Editing a nanobody against an Armatimonadota MGMT family protein

The starting design was a nanobody that sat across a helical patch and a neighbouring loop of its target, an MGMT family protein from Armatimonadota. All structures and outcomes described here were predicted by a model, and none was measured.

Target: MTTNYDGKGLASELYERVAEIPEGYATSYSALGRSLSRPVSGLLVGKWMHRCPSDHPWWRVLAADGSLVVGRKDPMAGHEQRERLEAEGFAFTADGCLIFGERFWEP

Starting nanobody: QVQLVESGGGLVQAGGSLRLSCAASGRTSSINVMAWFRQAPGKEREFVAAVSRRGSTSYADSVKGRFTISRDNAKNTVFLQMNSLKPEDTAVYYCAARSRDSTESPFGRKTYWGQGTQVTVSS

Computed backbone of the complex, before any changes:
């Protein structure tokens, strides 16, 4: 469970990690959570992604099973996420799940 | 400062068709995604379909194969062709537009809403 025990907090650390995701790669909430100086759950990462700066590659973060869970609460953001991922060369299953292939980014 | 005006709603028999239009005016150059939502009495507003400026589309499962969203970027107008209508499609249909404001999170971007147009599908 996160506490803001340094001057920037774990959420700020998360956003810096998101900024590092290369074009053509994507990662999961849980992988990002495990990568922080104090590991946190993918659920908490998902909550913090709501405040991710818009100039960071927020669209490259999704569920480990490939689903675009952003679209559950914000279908227009989910649509944009899929469009950006397709523009980076990702394919999706018929059920709308991203196919990571060799493009899963391990932080 | 975007205004959205829907038209084309009305009463139609089950199995029939309607075409909704939504014209955007004002600062439309910042708009990327336009969408249709609907709200039936006593229910939460639900997503129907979206289209981006580049023409990419998405649909709710309940309308796939029956509804087609399209867009005329020159006229800043989005359309919803609704075929094979069912009584459960009865709702107020709302046009929505999302700005491409790069300084806000994707969830904090301003969404513009129209006033809605009533679609009633009788059995």
């Amino acid at each position: 469970m996160t506490t803001n025990y340094d001057g920037k907090g774990l959420a700020s650390e998360l956003y810096e990690r998101v900024a590092e995701i290369p074009e053509g790669y994507a990662t999961s909430y849980s992988a990002l959570g495990r990568s922080l100086s104090r590991p946190v759950s993918g659920l908490l990462v998902g909550k913090w992604m709501h405040r991710c700066p818009s100039d960071h590659p927020w669209w490259r973060v999704l569920a480990a099973d490939g689903s675009l869970v952003v679209g559950r609460k914000d279908p227009m953001a989910g649509h944009e996420q899929r469009e950006r991922l397709e523009a980076e060369g990702f394919a999706f299953t018929a059920d709308g799940c991203l196919i990571f292939g060799e493009r899963f980014w391990e932080p | 400062q975007v205004q959205l005006v829907e038209s084309g709603g009305g009463l139609v028999q089950a199995g029939g068709s309607l075409r909704l239009s939504c014209a955007a005016s004002g600062r439309t150059s910042s708009i990327n995604v336009m969408a249709w939502f609907r709200q039936a009495p006593g229910k939460e507003r639900e997503f129907v379909a979206a289209v981006s400026r580049r023409g990419s589309t998405s649909y709710a499962d309940s309308v796939k194969g029956r509804f087609t969203i399209s867009r005329d970027n020159a006229k800043n107008t989005v359309f919803l062709q609704m075929n094979s209508l069912k009584p459960e499609d009865t709702a107020v249909y709302y046009c929505a537009a999302r700005s491409r404001d790069s300084t806000e999170s994707p969830f904090g971007r301003k969404t513009y809403w129209g006033q809605g147009t009533q679609v009633t599908v009788s059995s």

Numbering is sequential along each chain, not by an antibody scheme. Binder V33, A35, F37 and A96 surrounded target M76, while CDR2 serines hydrogen-bonded to target H79 and E83. CDR3 reached the target's H50–W58 stretch and formed salt bridges with its D74 and E80. Each mutant was built on, and compared with, the best design so far, called the template.

1. M34I, R98Y and S105N replaced a methionine that grazed target M76, an arginine paired with target D74, and a serine bonded to the backbone of target H50. The mutant came out far behind in the prediction. It could not be placed reliably, and removing the salt bridge was one plausible cause.

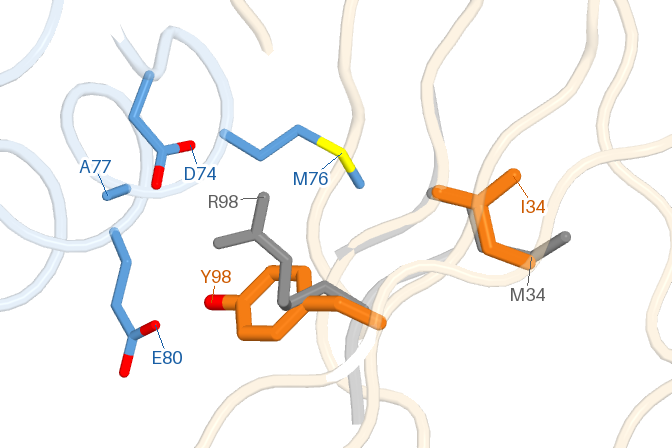
R98Y and M34I overlaid on the template's pose near target D74, M76 and E80, with old side chains gray, new ones orange and target residues blue. Here and below, any dashes link polar atoms that lie close in one sampled model; the text goes by what most predictions agree on, which may be fewer bonds.

2. E104V and P106F changed CDR3, where the glutamate brushed target S54 and the proline rested against target S54 and W58. This mutant was expected to be a stronger binder and became the template. V104 made a backbone hydrogen bond to target S54, and F106 lay against target W58, A77 and E80. The larger ring probably helped cover the surface, although binder R109 lost its salt bridge to target E80.

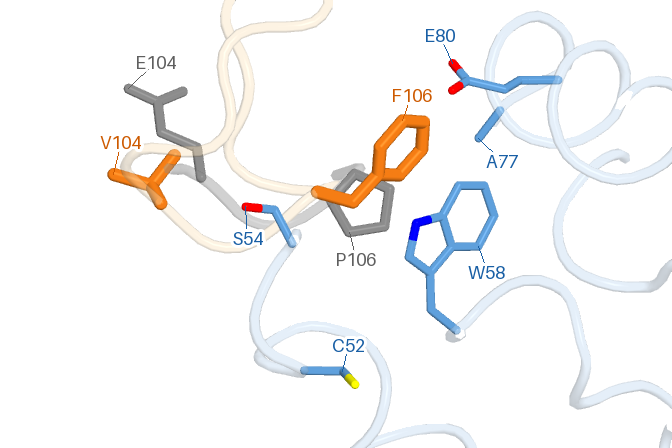
P106F and E104V beside target S54, W58, A77 and E80.

3. V33E and F106L altered the valine touching target M76 and H79 and the ring against target W58. By the model, binding became much less likely, and no dependable pose emerged. A charge beside the target methionine may have been costly, as may the smaller side chain at 106.

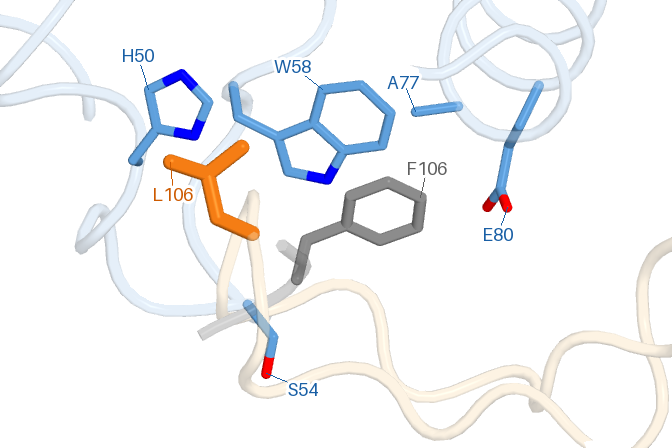
F106L overlaid on the template's pose near target W58, A77 and E80.

4. R54Y and T57A changed CDR2, where the arginine leaned on target E83 and the threonine skimmed target H79. The prediction put this mutant behind. Y54 hardly reached target E83, and binder S56 lost its hydrogen bonds to target H79 and E83, which apparently outweighed binder R109 regaining its salt bridge.

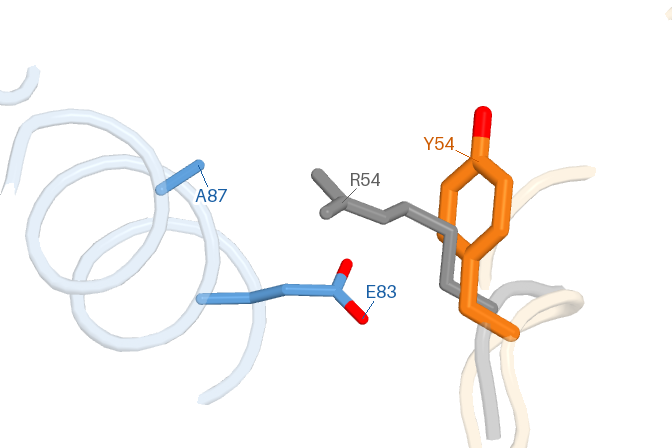
R54Y beside target E83 and A87.

5. A96V, S105R and F106I replaced residues that touched target M76, H50 and W58, respectively. A much weaker binder was expected, with no trustworthy placement. Crowding at 96 or 105 and loss of the aromatic ring were all possible causes.

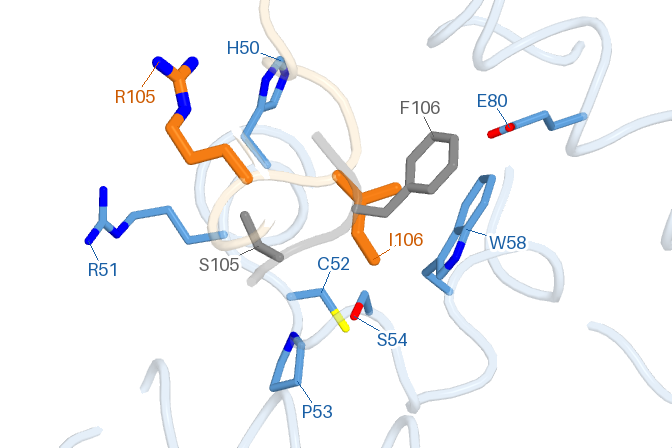
F106I and S105R near target H50, R51, W58 and E80.

6. A97L and S105H changed an alanine at the edge of target M76 and the serine bonded to target H50. The mutant came out behind in the prediction. L97 stayed peripheral, while H105 touched target R51 but lacked the serine's hydrogen bond. Histidine may have been too bulky so near the target backbone.

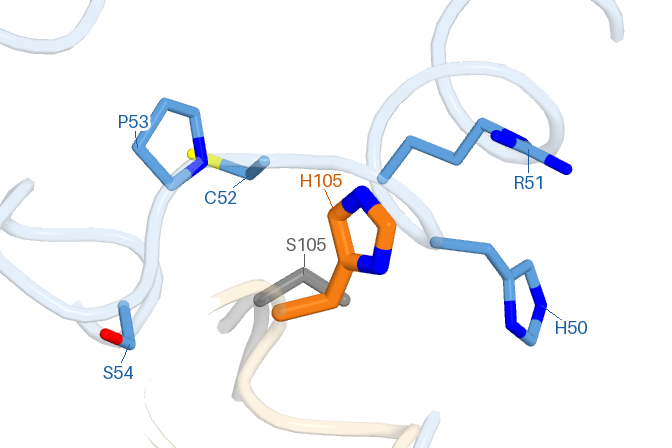
S105H beside target H50, R51 and C52.

7. S58T, R98P and S102T edited the partners of target H79, D74 and S54, respectively. The model made this mutant less likely to bind. Both threonines kept the hydrogen bonds, but P98 only touched target M76, and binder R109 took over target D74. That replacement pairing may have been poorer, or proline may have strained CDR3.

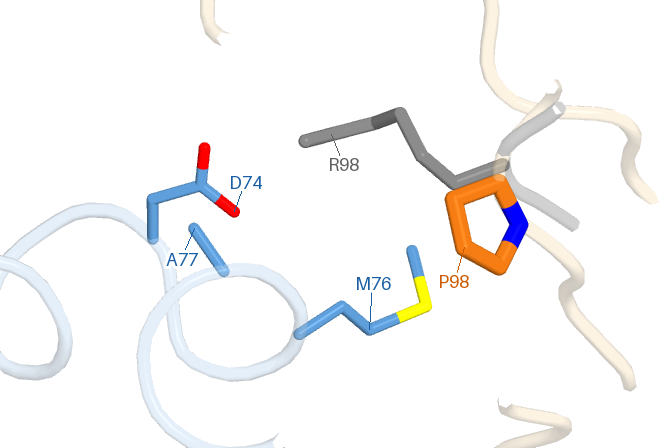
R98P near target D74, M76 and A77.

8. R54S, S102P and G108E replaced the arginine against target E83, a serine whose backbone bonded to target S54, and a glycine without a consistent partner. The mutant came out ahead in the prediction and became the template. Binder S54 hydrogen-bonded to target E83, P102 kept the backbone bond, and E108 formed a salt bridge with target R51. These polar pairings probably more than offset the hydrogen bonds lost by binder S56.

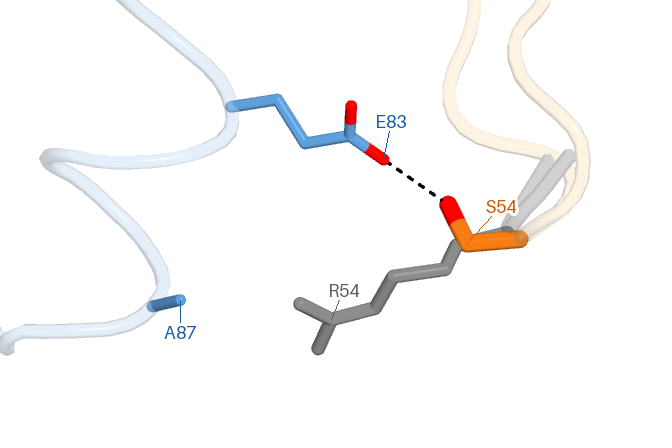
R54S beside target E83 and A87.

9. S58M, P102R and F106D changed the residues bonded to target H79 and S54, along with the ring on target W58. Predicted binding was far weaker, and the pose was uncertain. Aspartate likely suited the nonpolar patch poorly, and methionine lacked the hydroxyl that served target H79.

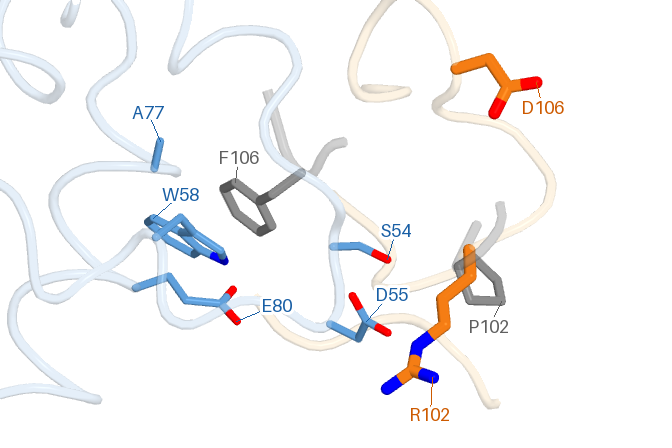
F106D and P102R overlaid on the template's pose near target S54, D55, W58 and E80.

10. A50K and F106W enlarged the alanine against target H79 and the ring against target W58, A77 and E80. This mutant fell far behind in the prediction. K50 gained a salt bridge to target E83 and W106 a hydrogen bond to target E80, but binder N32 lost its bonds to both, and binder V33 left target H79. The added bulk seemingly disturbed the surrounding fit.

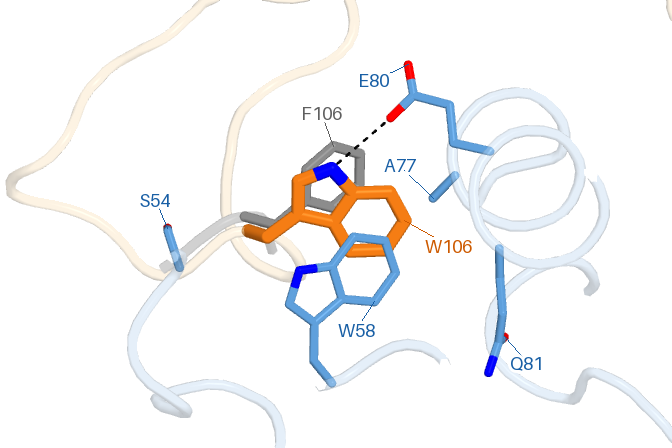
F106W among target W58, A77, E80 and Q81.

11. S54H and S58Y put rings in place of the binder serines bonded to target E83 and H79. The result was expected to bind much more weakly. H54 scarcely met target E83, and Y58 lay against target H79 without a hydrogen bond, suggesting that short hydroxyl side chains fitted this face better.

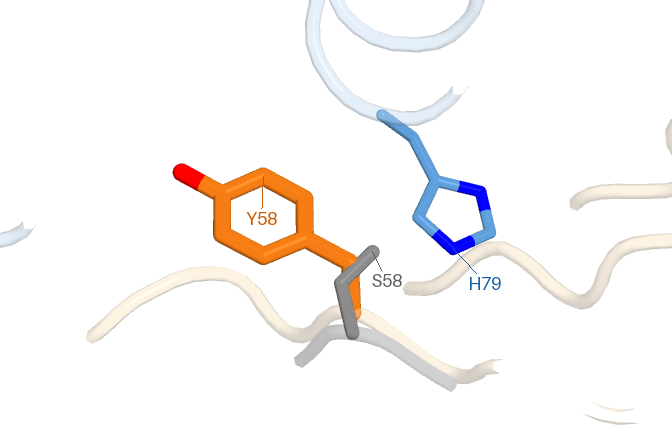
S58Y beside target H79.

12. A35E, A96T and F107Y altered two alanines near target M76 and a ring touching target H50, W58, V70 and A77. The model found binding far less likely and settled on no clear pose. Burying glutamate beside target M76 was a likely problem, though the other edits also added polar groups.

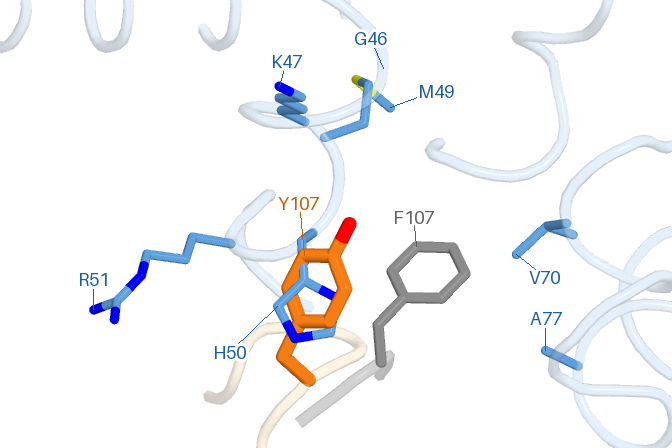
F107Y overlaid on the template's pose near target M49, H50, V70 and A77.

13. S105G and F107M replaced the serine bonded to the backbone of target H50 and C52, and the ring touching target H50, W58, V70 and A77. The mutant was predicted to be a stronger binder and became the template. M107 lay against target H50, K73 and D74, while binder F106 now contacted target M49, H50, C52, S54, W58, V70 and A77. Binder V104 and F106 bonded backbone to backbone with target S54 and C52, respectively. Glycine's flexibility and the vacated space probably let the loop settle deeper.

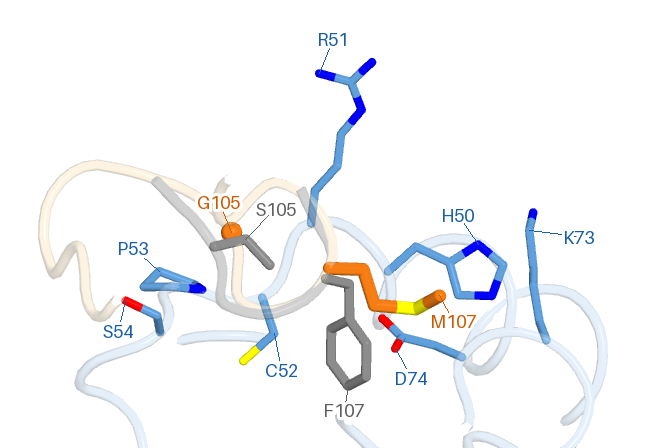
F107M and S105G near target H50, C52, K73 and D74.

14. M34L and V104Y changed a methionine that grazed target M76 and the valine bonded to target S54. The prediction placed this mutant far behind. L34 remained marginal, while Y104 lost the backbone bonds and only brushed target P53 and S54. Tyrosine perhaps could not fit that loop arrangement.

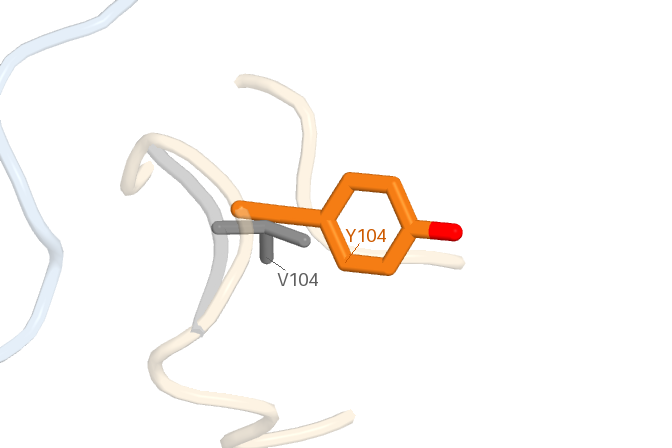
V104Y, with no target residue near enough to draw.

15. V33I, F106P and M107F edited the valine on target M76 and H79, the ring reaching target M49 and W58, and the methionine by target K73. Binding was much less likely, by the model. I33 added target E80 and F107 reclaimed target V70 and A77, but P106 touched only target W58. Proline lacks both an aromatic ring and a backbone NH, which plausibly undid the packing and backbone pairing.

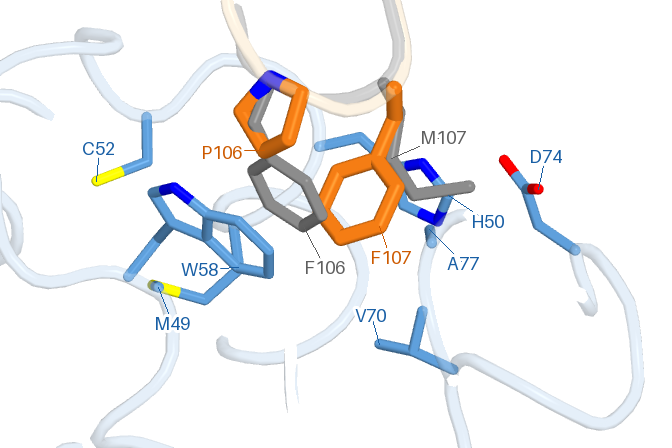
F106P and M107F among target H50, C52, W58, V70 and A77.

16. V104I and F106M changed the residues paired with the backbone of target S54 and C52. The mutant came out far behind in the prediction. Those bonds survived, but M106 no longer reached target M49, H50 or A77, and binder M107 left target K73. A flexible chain probably filled the site less well than the ring.

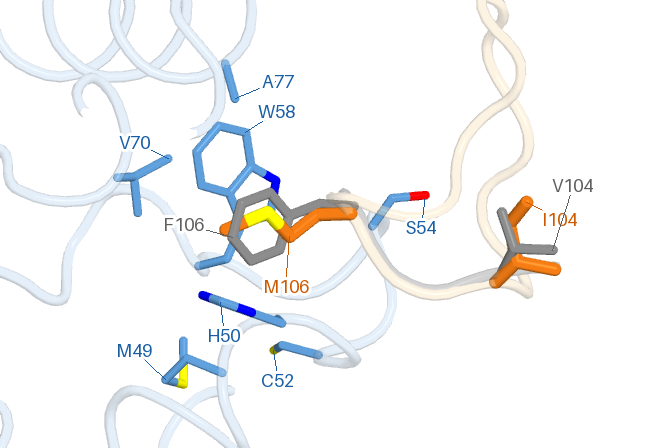
F106M and V104I near target M49, C52, S54 and W58.

The best design was mutant 13, which carried R54S, S102P, E104V, S105G, P106F, F107M and G108E. It came out far ahead of the start in the prediction, with a confidently modelled interface.

Final nanobody: QVQLVESGGGLVQAGGSLRLSCAASGRTSSINVMAWFRQAPGKEREFVAAVSRSGSTSYADSVKGRFTISRDNAKNTVFLQMNSLKPEDTAVYYCAARSRDPTVGFMERKTYWGQGTQVTVSS

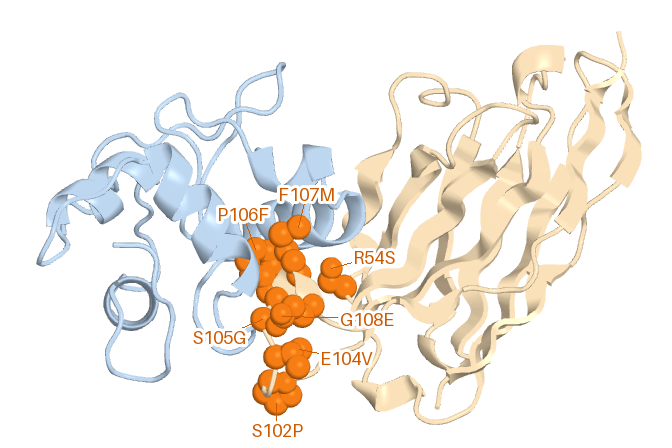
The whole final complex, with the target pale blue, the binder pale orange and side chains that differ from the start as orange spheres.

Because edits always came in groups, preferences at single positions remained inferences. The predictions favored phenylalanine at binder 106, against target M49, W58, V70 and A77, flanked by flexible G105 and M107. They also favored binder V104 pairing with the target backbone, and binder R98, E108 and R109 complementing the charges of target D74, R51 and E80. Compact nonpolar residues at binder 33, 35, 50 and 96 suited target M76 and H79, while serines at binder 52, 54, 56 and 58 supplied hydrogen bonds to target H79 and E83. The predictions disfavored added charge around target M76, bulky replacements in CDR2 or at binder 105, tyrosine at binder 104, and every mutant that gave up F106.